# A minibinder against a tyrosine kinase from Veronia pacifica

The target was a non-specific protein-tyrosine kinase from Veronia pacifica, possibly a single domain of it. Its site centred on a largely hydrophobic β-strand flanked by helices and loops. The starting design, a 67-residue minibinder, paired its second strand with that strand and laid its second helix alongside.

Target sequence: MFHLGVLPKITGPTFTNRPIDHTLFSREDDVGFISAIRTIAAKLECHLTAHRRKVIAVTSARPSEGKSTTAMTLAQSLSESEKTLLIDADLRMSTLGMRFGLRHQAPGLTEVLLSERSDDELIQPTLKPNLDLLPAGRLSEMPSSLITSTAFTHLINVLQRRYDKIVIDTPPLHSVNDSLHLGKLAGGLLLVNKAGSKGPQILPEVIDCLKHHDIGIDGIVINQLSNSPEMESTYNNDLPLMAG

Starting binder: SKEEEKLIEEILKEGDVTIEIEKNKDGTYTIWVLLLNEKDPEKILKIKELMEKLSEVLEKRRKKEQQ

Computed backbone of the complex, before any changes:
Amino acid sequence: MFHLGVLPKITGPTFTNRPIDHTLFSREDDVGFISAIRTIAAKLECHLTAHRRKVIAVTSARPSEGKSTTAMTLAQSLSESEKTLLIDADLRMSTLGMRFGLRHQAPGLTEVLLSERSDDELIQPTLKPNLDLLPAGRLSEMPSSLITSTAFTHLINVLQRRYDKIVIDTPPLHSVNDSLHLGKLAGGLLLVNKAGSKGPQILPEVIDCLKHHDIGIDGIVINQLSNSPEMESTYNNDLPLMAG
Amino acid sequence: SKEEEKLIEEILKEGDVTIEIEKNKDGTYTIWVLLLNEKDPEKILKIKELMEKLSEVLEKRRKKEQQ
């Protein structure tokens, strides 16, 4: 008989001063290696610099397209030469804090946007000296209203003075309104998509919609894992988005 | 292989395209493609189809190497 009596779960906000362990980035369940992403990151860096932009808004047409892994990988690669901030703005399905070794729902973006804490308090250094993380914070009842808020826009504008690049892991696109706000905020969107999906081809419709509304598309990142012939067997939870 | 090279060339012909293929720790492969400034859905769909074919070729190579 084995007893797993560990310390009680901490229920309040917790801060950590320790650098976050970036080795979680290279775990075997992550897509791709850092070296593959370095080439992609260099191309994106040149693109953004040529347009005098610092913000990369990473999104996808659907959940489970590799968006968060791509955002994390990109931010780590950029940090090798530039001071980089990674923001977890997927406030409904946040994963980046825990992937960097923070406790569940460590305070972050939500608390900053609700004016409960300052960004200086909650931005976490990582083991990469040029990479910092702002985790999502506690789950929000209305995540779309936070990421489309003037508070979020103001925060990003302020942070652009402190960092050379800001990578934002945004929720999958829910609406034209979300796309307009994120595109204006960043000056363009980076779309992440899996190549092997056999479902309806939503990406062309999303691209046409973005073009119709003059929302910039910085690029499209497509990934494919060689032994994923049963993409549908992962039982991705494509929950319909509900009005709040 | 020549099939792999042909598929990679077809992907590269579609424009400002970057392709990276990495071997993962478990012996599988990950294919990454970046399309900069691309807004043509037909090209995107074509690239996705080519990537699926390339993935199948790489999977056949992996199974051969496990012999």
């Amino acid at each position: 008989m084995f007893h797993l009596g560990v310390l009680p779960k901490i229920t309040g906000p917790t801060f950590t001063n320790r650098p976050i362990d970036h080795t979680l980035f290279s775990r075997e369940d992550d897509v791709g290696f850092i070296s593959a992403i370095r080439t992609i990151a260099a191309k994106l860096e040149c693109h953004l610099t040529a347009h005098r932009r610092k913000v990369i808004a990473v999104t996808s047409a659907r959940p489970s397209e590799g968006k968060s892994t791509t955002a994390m990988t990109l931010a780590q690669s950029l940090s090798e030469s530039e001071k980089t901030l990674l923001i977890d703005a997927d406030l409904r399905m946040s994963t980046l804090g825990m992937r960097f070794g923070l406790r569940h729902q460590a305070p972050g973006l939500t608390e900053v946007l609700l004016s409960e804490r300052s960004d200086d308090e909650l931005i976490q250094p990582t083991l990469k000296p040029n990479l910092d993380l702002l985790p999502a914070g506690r789950l929000s009842e209305m995540p779309s209203s936070l990421i489309t808020s003037t508070a979020f826009t103001h925060l990003i504008n302020v942070l652009q003075r402190r960092y050379d690049k800001i990578v934002i892991d945004t929720p999958p696109l829910h609406s034209v309104n979300d796309s307009l706000h994120l595109g204006k905020l960043a000056g363009g969107l980076l779309l992440v998509n899996k190549a092997g999906s056999k479902g309806p081809q939503i990406l062309p419709e999303v691209i046409d919609c973005l073009k119709h509304h003059d929302i910039g598309i910085d690029g499209i990142v497509i990934n494919q894992l060689s032994n994923s012939p049963e993409m549908e067997s992962t039982y991705n939870n494509d929950l319909p988005l509900m009005a709040g | 292989s020549k099939e792999e090279e042909k598929l990679i060339e077809e992907i590269l012909k579609e424009g400002d395209v970057t392709i990276e293929i990495e071997k993962n720790k478990d012996g599988t492969y990950t294919i990454w493609v970046l399309l900069l400034n691309e807004k043509d859905p037909e090209k995107i769909l074509k690239i996705k189809e080519l990537m699926e074919k390339l993935s199948e070729v790489l999977e056949k190579r992996r199974k051969k190497e496990q012999q």

All structures and binding effects were computed, and none was measured. Each variant was made from, and compared with, the best design up to that point, called the parent sequence.

## The paired strand

The first edit was Y29→F, in the binder's second strand, where the tyrosine hydrogen-bonded through its backbone to target S226. Predicted binding was essentially unchanged, and the parent sequence stayed. Phenylalanine kept the backbone pairing, suggesting that the hydroxyl mattered little.

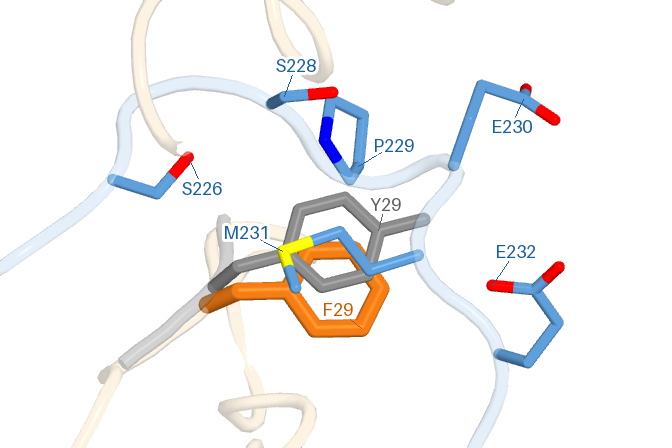
Y29→F near target S226 and S228, overlaid on the new pose, with the old side chain gray, the new one orange and target residues blue. The close-ups each come from a single predicted structure, whose polar contacts are dashed; the text follows the consensus of the predictions, so the two can differ.

L35→W replaced a leucine that paired with the backbone of target I220 and lay against I220 and I222. The variant was expected to be a much weaker binder. It could not be placed reliably on the target, perhaps because the indole was too bulky for this spot.

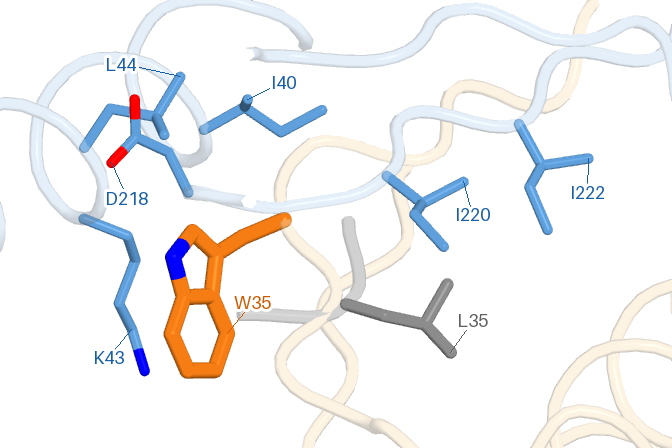
L35→W on the parent's pose, near target I220 and I222.

V33→E altered a valine whose backbone paired with target I222. Predicted affinity was far lower, and no dependable complex emerged. Valine favors β-structure, so glutamate may have unsettled the strand or brought charge into a sheltered position.

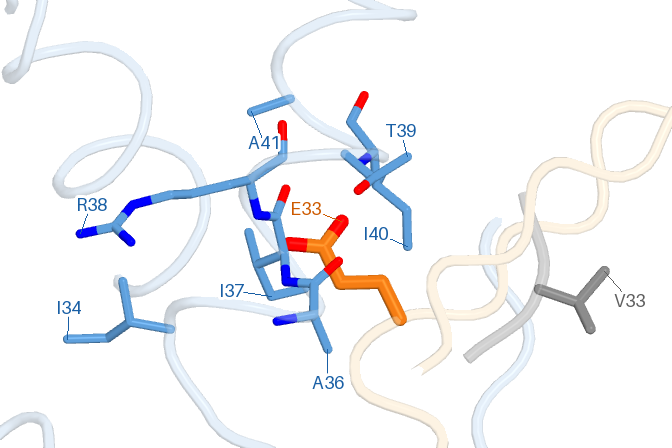
V33→E on the parent's pose, with target A36, I37 and I40.

T28→Y changed a threonine, early in the same strand, that only grazed target L225, S226 and N227. This variant was predicted to bind much more tightly and became the parent sequence. The ring rested against target N227, S228 and P229, while the binder shifted and its N24 gained a hydrogen bond to S228. Broader coverage of this loop may have helped, although the shift also cost contacts elsewhere.

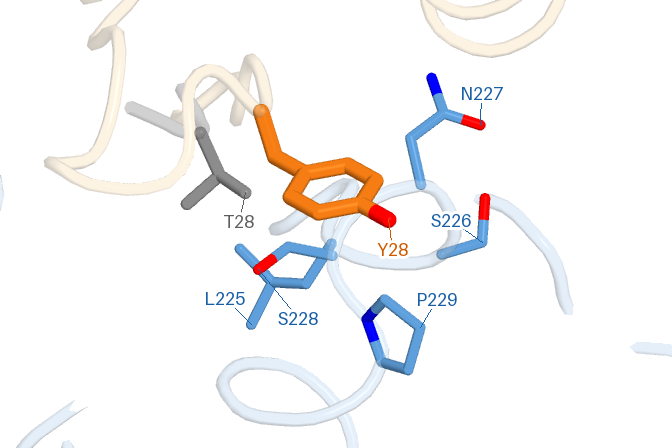
T28→Y beside target residues L225 to P229.

L34→Y replaced a leucine nestled against I40, K43 and L44 of a target helix. Predicted binding was much weaker. Tyrosine reached target G219 and V221 and hydrogen-bonded to the D218 backbone, but lost L44, and binder Y28 lost target P229. The larger ring probably fitted poorly despite its new bond.

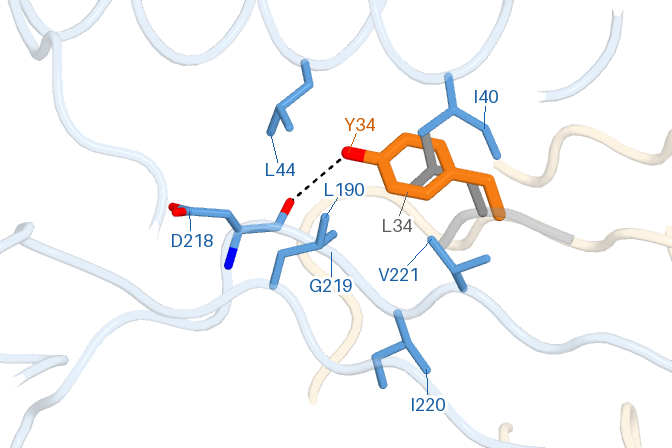
L34→Y among target I40, L44, D218 and V221.

Y28→L removed the ring lying along target N227, S228 and P229. Predicted affinity was much lower. Leucine made no lasting contact, and the bond from binder N24 to target S228 disappeared. Hydrophobicity alone apparently did not suit this mostly polar loop.

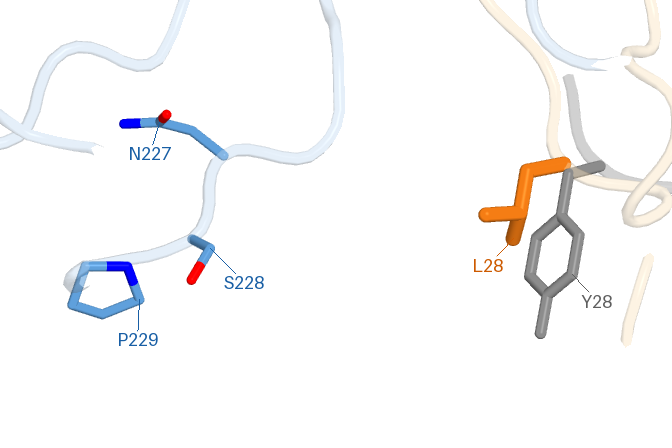
Y28→L beside target N227, S228 and P229.

I31→Y changed an isoleucine that both paired with and leaned against target Q224. A much weaker binder was expected, and its position on the target was uncertain. Exchanging a β-branched residue for a long ring may have disturbed the strand pairing.

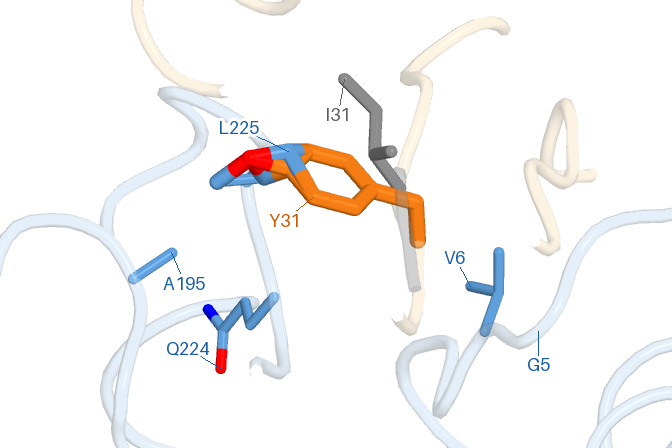
I31→Y near target A195, Q224 and L225.

## The helix and the neighboring strands and loop

E52→M, in the binder's second helix, replaced a glutamate resting on target A195 and G196. Predicted binding was stronger, and the edit was carried forward. Methionine kept those contacts and reached target Q224, while binder W32 regained target I40 and V221. A flexible, uncharged chain plausibly suited a patch with no positive charge to offset glutamate.

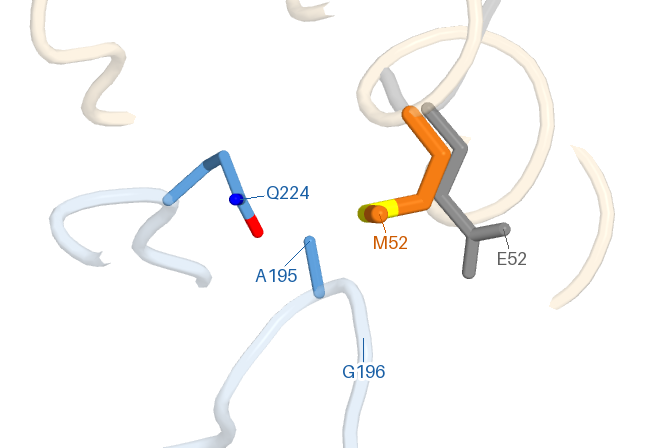
E52→M against target A195, G196 and Q224.

The next variant combined E22→N, W32→Y and L35→Q. In the first strand, E22 had touched target G32 and A36. In the second, W32 had covered target F33, A36, I40, V221, N223 and L225, and L35 had lain against I220. Predicted affinity was far lower, with no trustworthy placement. Lost hydrophobic surface was a likely cause, but no single edit could be blamed.

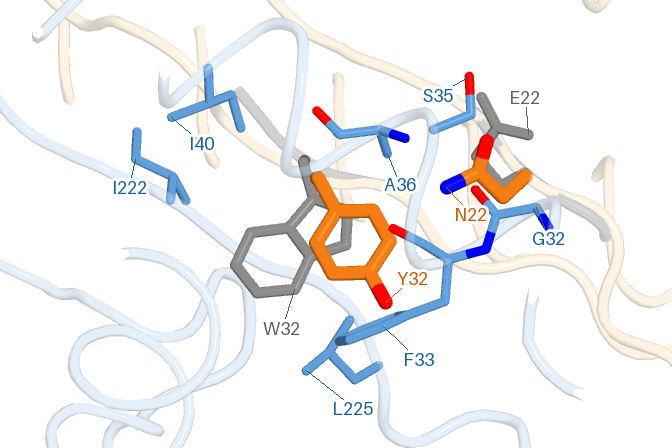
W32→Y and E22→N on the parent's pose, near target F33, A36, I40 and L225.

N37→P changed a loop residue just past the paired strand that by then had no stable target contact. The variant was predicted to bind more weakly. Proline merely brushed target I217, and binder L36 lost target H47. Its rigid ring may have constrained the loop unfavorably.

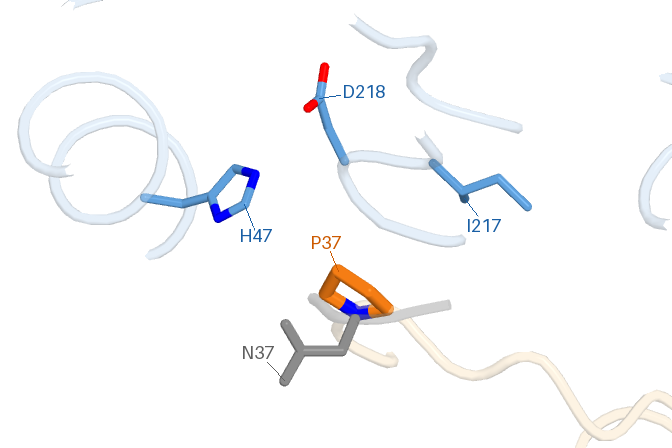
N37→P near target H47, I217 and D218.

Y28→T restored the original threonine in place of the ring touching target N227, S228 and P229. Predicted affinity was about the same, so the parent sequence kept tyrosine. Threonine touched only N227, but binder Y29 recovered its backbone bonds to target S226, possibly compensating. Tyrosine's earlier advantage thus seemed to depend on the surrounding sequence.

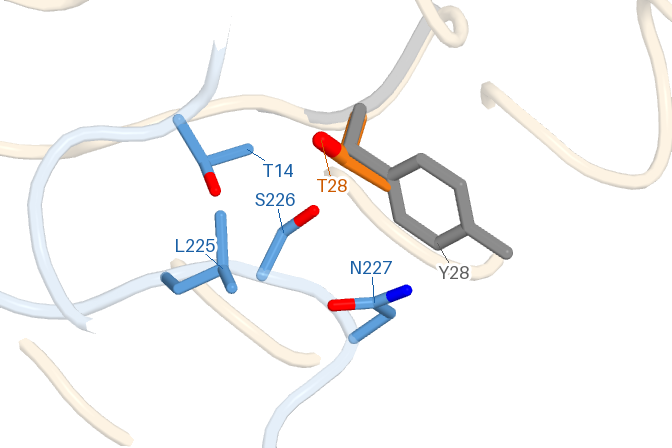
Y28→T overlaid on the new pose, near target L225, S226 and N227.

L35→E, E38→D and M51→W came together. L35 had lain against target I220, E38 in the loop had no regular partner, and M51 in the helix had touched target A195, I222 and N223. Predicted binding was far weaker, and no convincing complex formed. Charge beside I220 or crowding near I222 could each have been responsible.

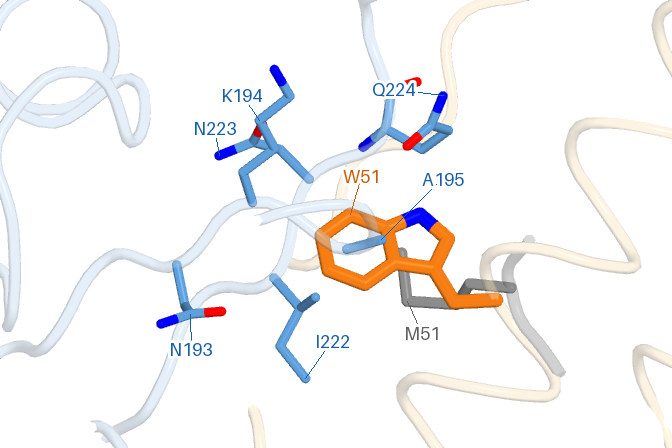
M51→W on the parent's pose, near target A195, I222 and N223.

Another variant joined N24→K, T30→D and S55→A. N24, in the first strand, had skimmed target S228 and M231, while T30, in the second, had touched L225. S55, in the helix, had met target Q224 and hydrogen-bonded to N227. This was expected to be a stronger binder and became the parent sequence. K24 and D30 both hydrogen-bonded to the target's S226 backbone, whereas A55 hardly reached Q224. The binder also shifted, bringing its T18 against target T39 and I40. The new bonds may have secured the loop, but the edits were not tested separately.

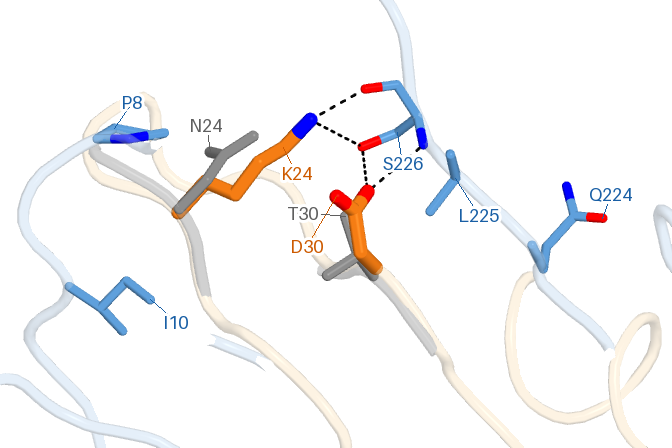
N24→K and T30→D overlaid on the new pose, near target Q224, L225 and S226.

## The flanks of the interface

T18→F, K25→I and K39→L were introduced together. T18, in the first strand, had touched target T39 and I40, and loop residue K25 had no consistent partner. K39, in another loop, had lain along target I207, K211 and I217, bonding to the I217 backbone. Predicted affinity was much lower. L39 added contact with target I220 but lost that bond, F18 moved to K43, and I25 grazed E28. As the binder shifted, its E20 lost bonds to the backbone of target R38 and T39. These polar losses may have outweighed the added hydrophobic contact.

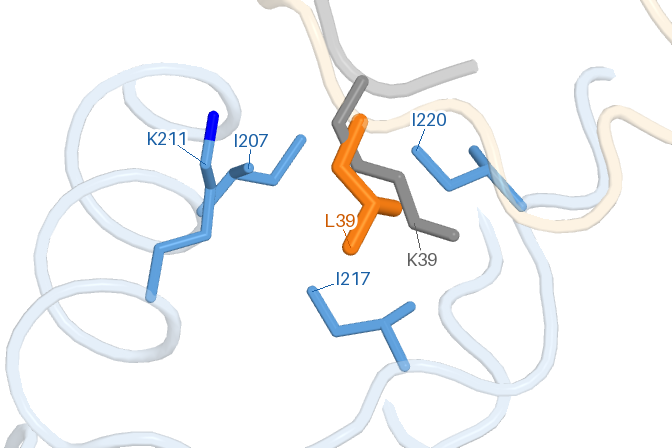
K39→L among target I207, K211, I217 and I220.

L35→T, N37→P and P41→K altered the leucine against target I220, the free loop asparagine, and a proline in the second helix touching target P204. The variant was predicted to bind far more weakly and had no reliable position. The causes could not be separated, though every replacement of L35, alone or in combination, had now ended this way.

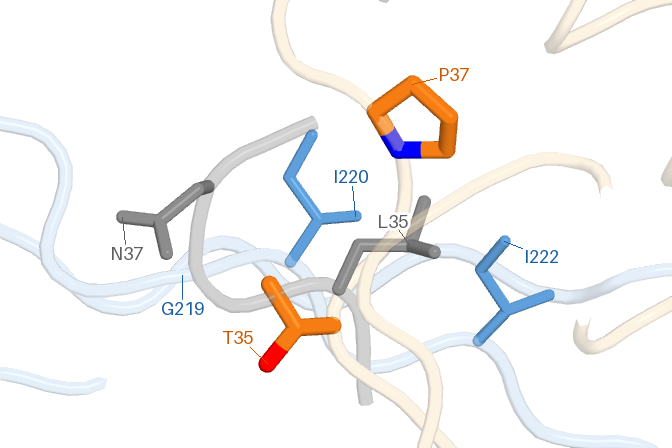
L35→T and N37→P on the parent's pose, near target G219, I220 and I222.

N37→P was then tried alone in the current parent sequence, where the asparagine still lacked a lasting contact. Predicted binding was again weaker. Proline found no partner, the binder shifted, and its K39 lost the bond to target I217, consistent with an effect on loop shape.

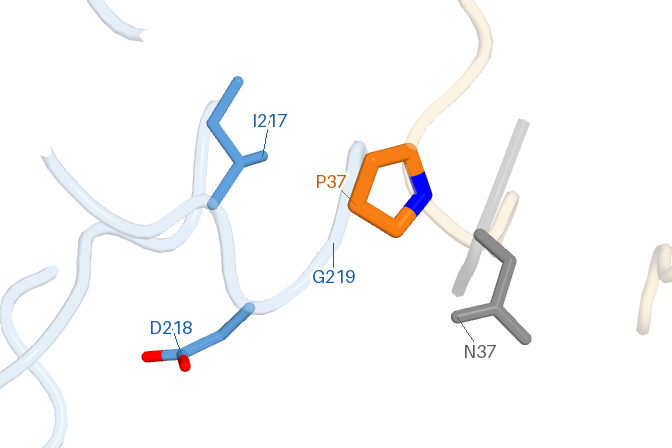
N37→P beside target I217, D218 and G219.

K48→A shortened a helix lysine that hydrogen-bonded to target N193 and Q201 and lay against A195 and I222. Predicted affinity barely changed, and the parent sequence was retained. The binder adopted a different pose, with alanine touching target L203. The contacts did not explain why losing the lysine's bonds cost so little.

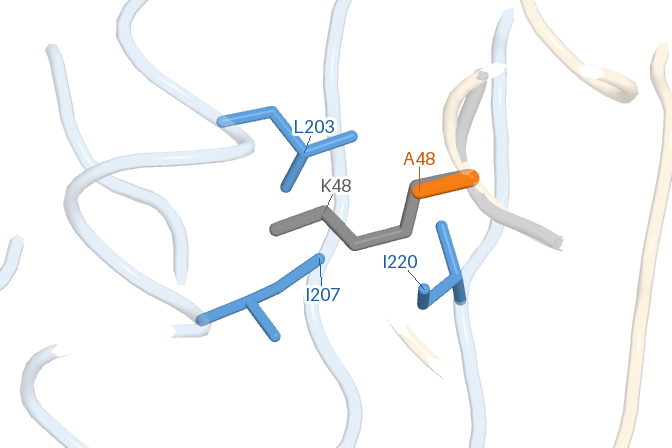
K48→A overlaid on the new pose, near target L203, I207 and I220.

## The assembled interface

The best design carried N24→K, T28→Y, T30→D, E52→M and S55→A. It was predicted to bind much more tightly than the starting design, through a confidently modelled interface.

Final binder: SKEEEKLIEEILKEGDVTIEIEKKKDGYYDIWVLLLNEKDPEKILKIKELMMKLAEVLEKRRKKEQQ

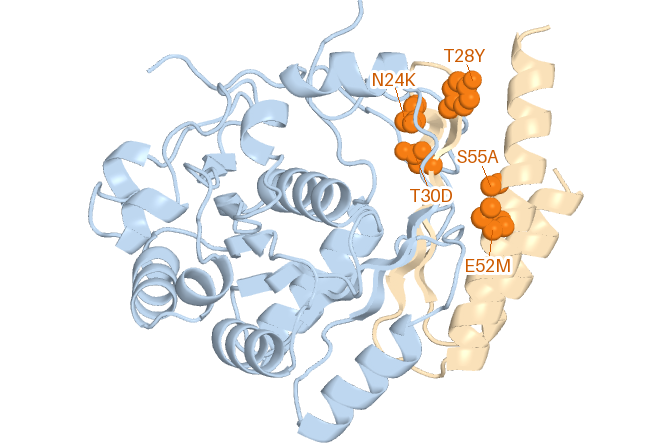
The final complex, with the target pale blue, the binder pale orange and side chains that differ from the start as orange spheres.

The predictions favored a binder strand whose I31, V33 and L35 paired with the backbone of target Q224, I222 and I220. These positions and L34 did best with their original aliphatic side chains. Binder W32 supplied broad hydrophobic contact, though it was never varied alone. In the helix, methionine was preferred to glutamate at position 52, beside M51 and over target A195.

At the edges, the predictions favored polar groups able to reach the target's backbone: binder K24 and D30 at S226, E20 at R38 to I40, and K39 at I217, although none was tested in isolation. Position 28 accepted tyrosine or, depending on context, threonine. The changes to avoid were large rings at binder positions 31, 34 and 35, glutamate at 33, leucine at 28, proline at 37 and, probably, polar residues at 35.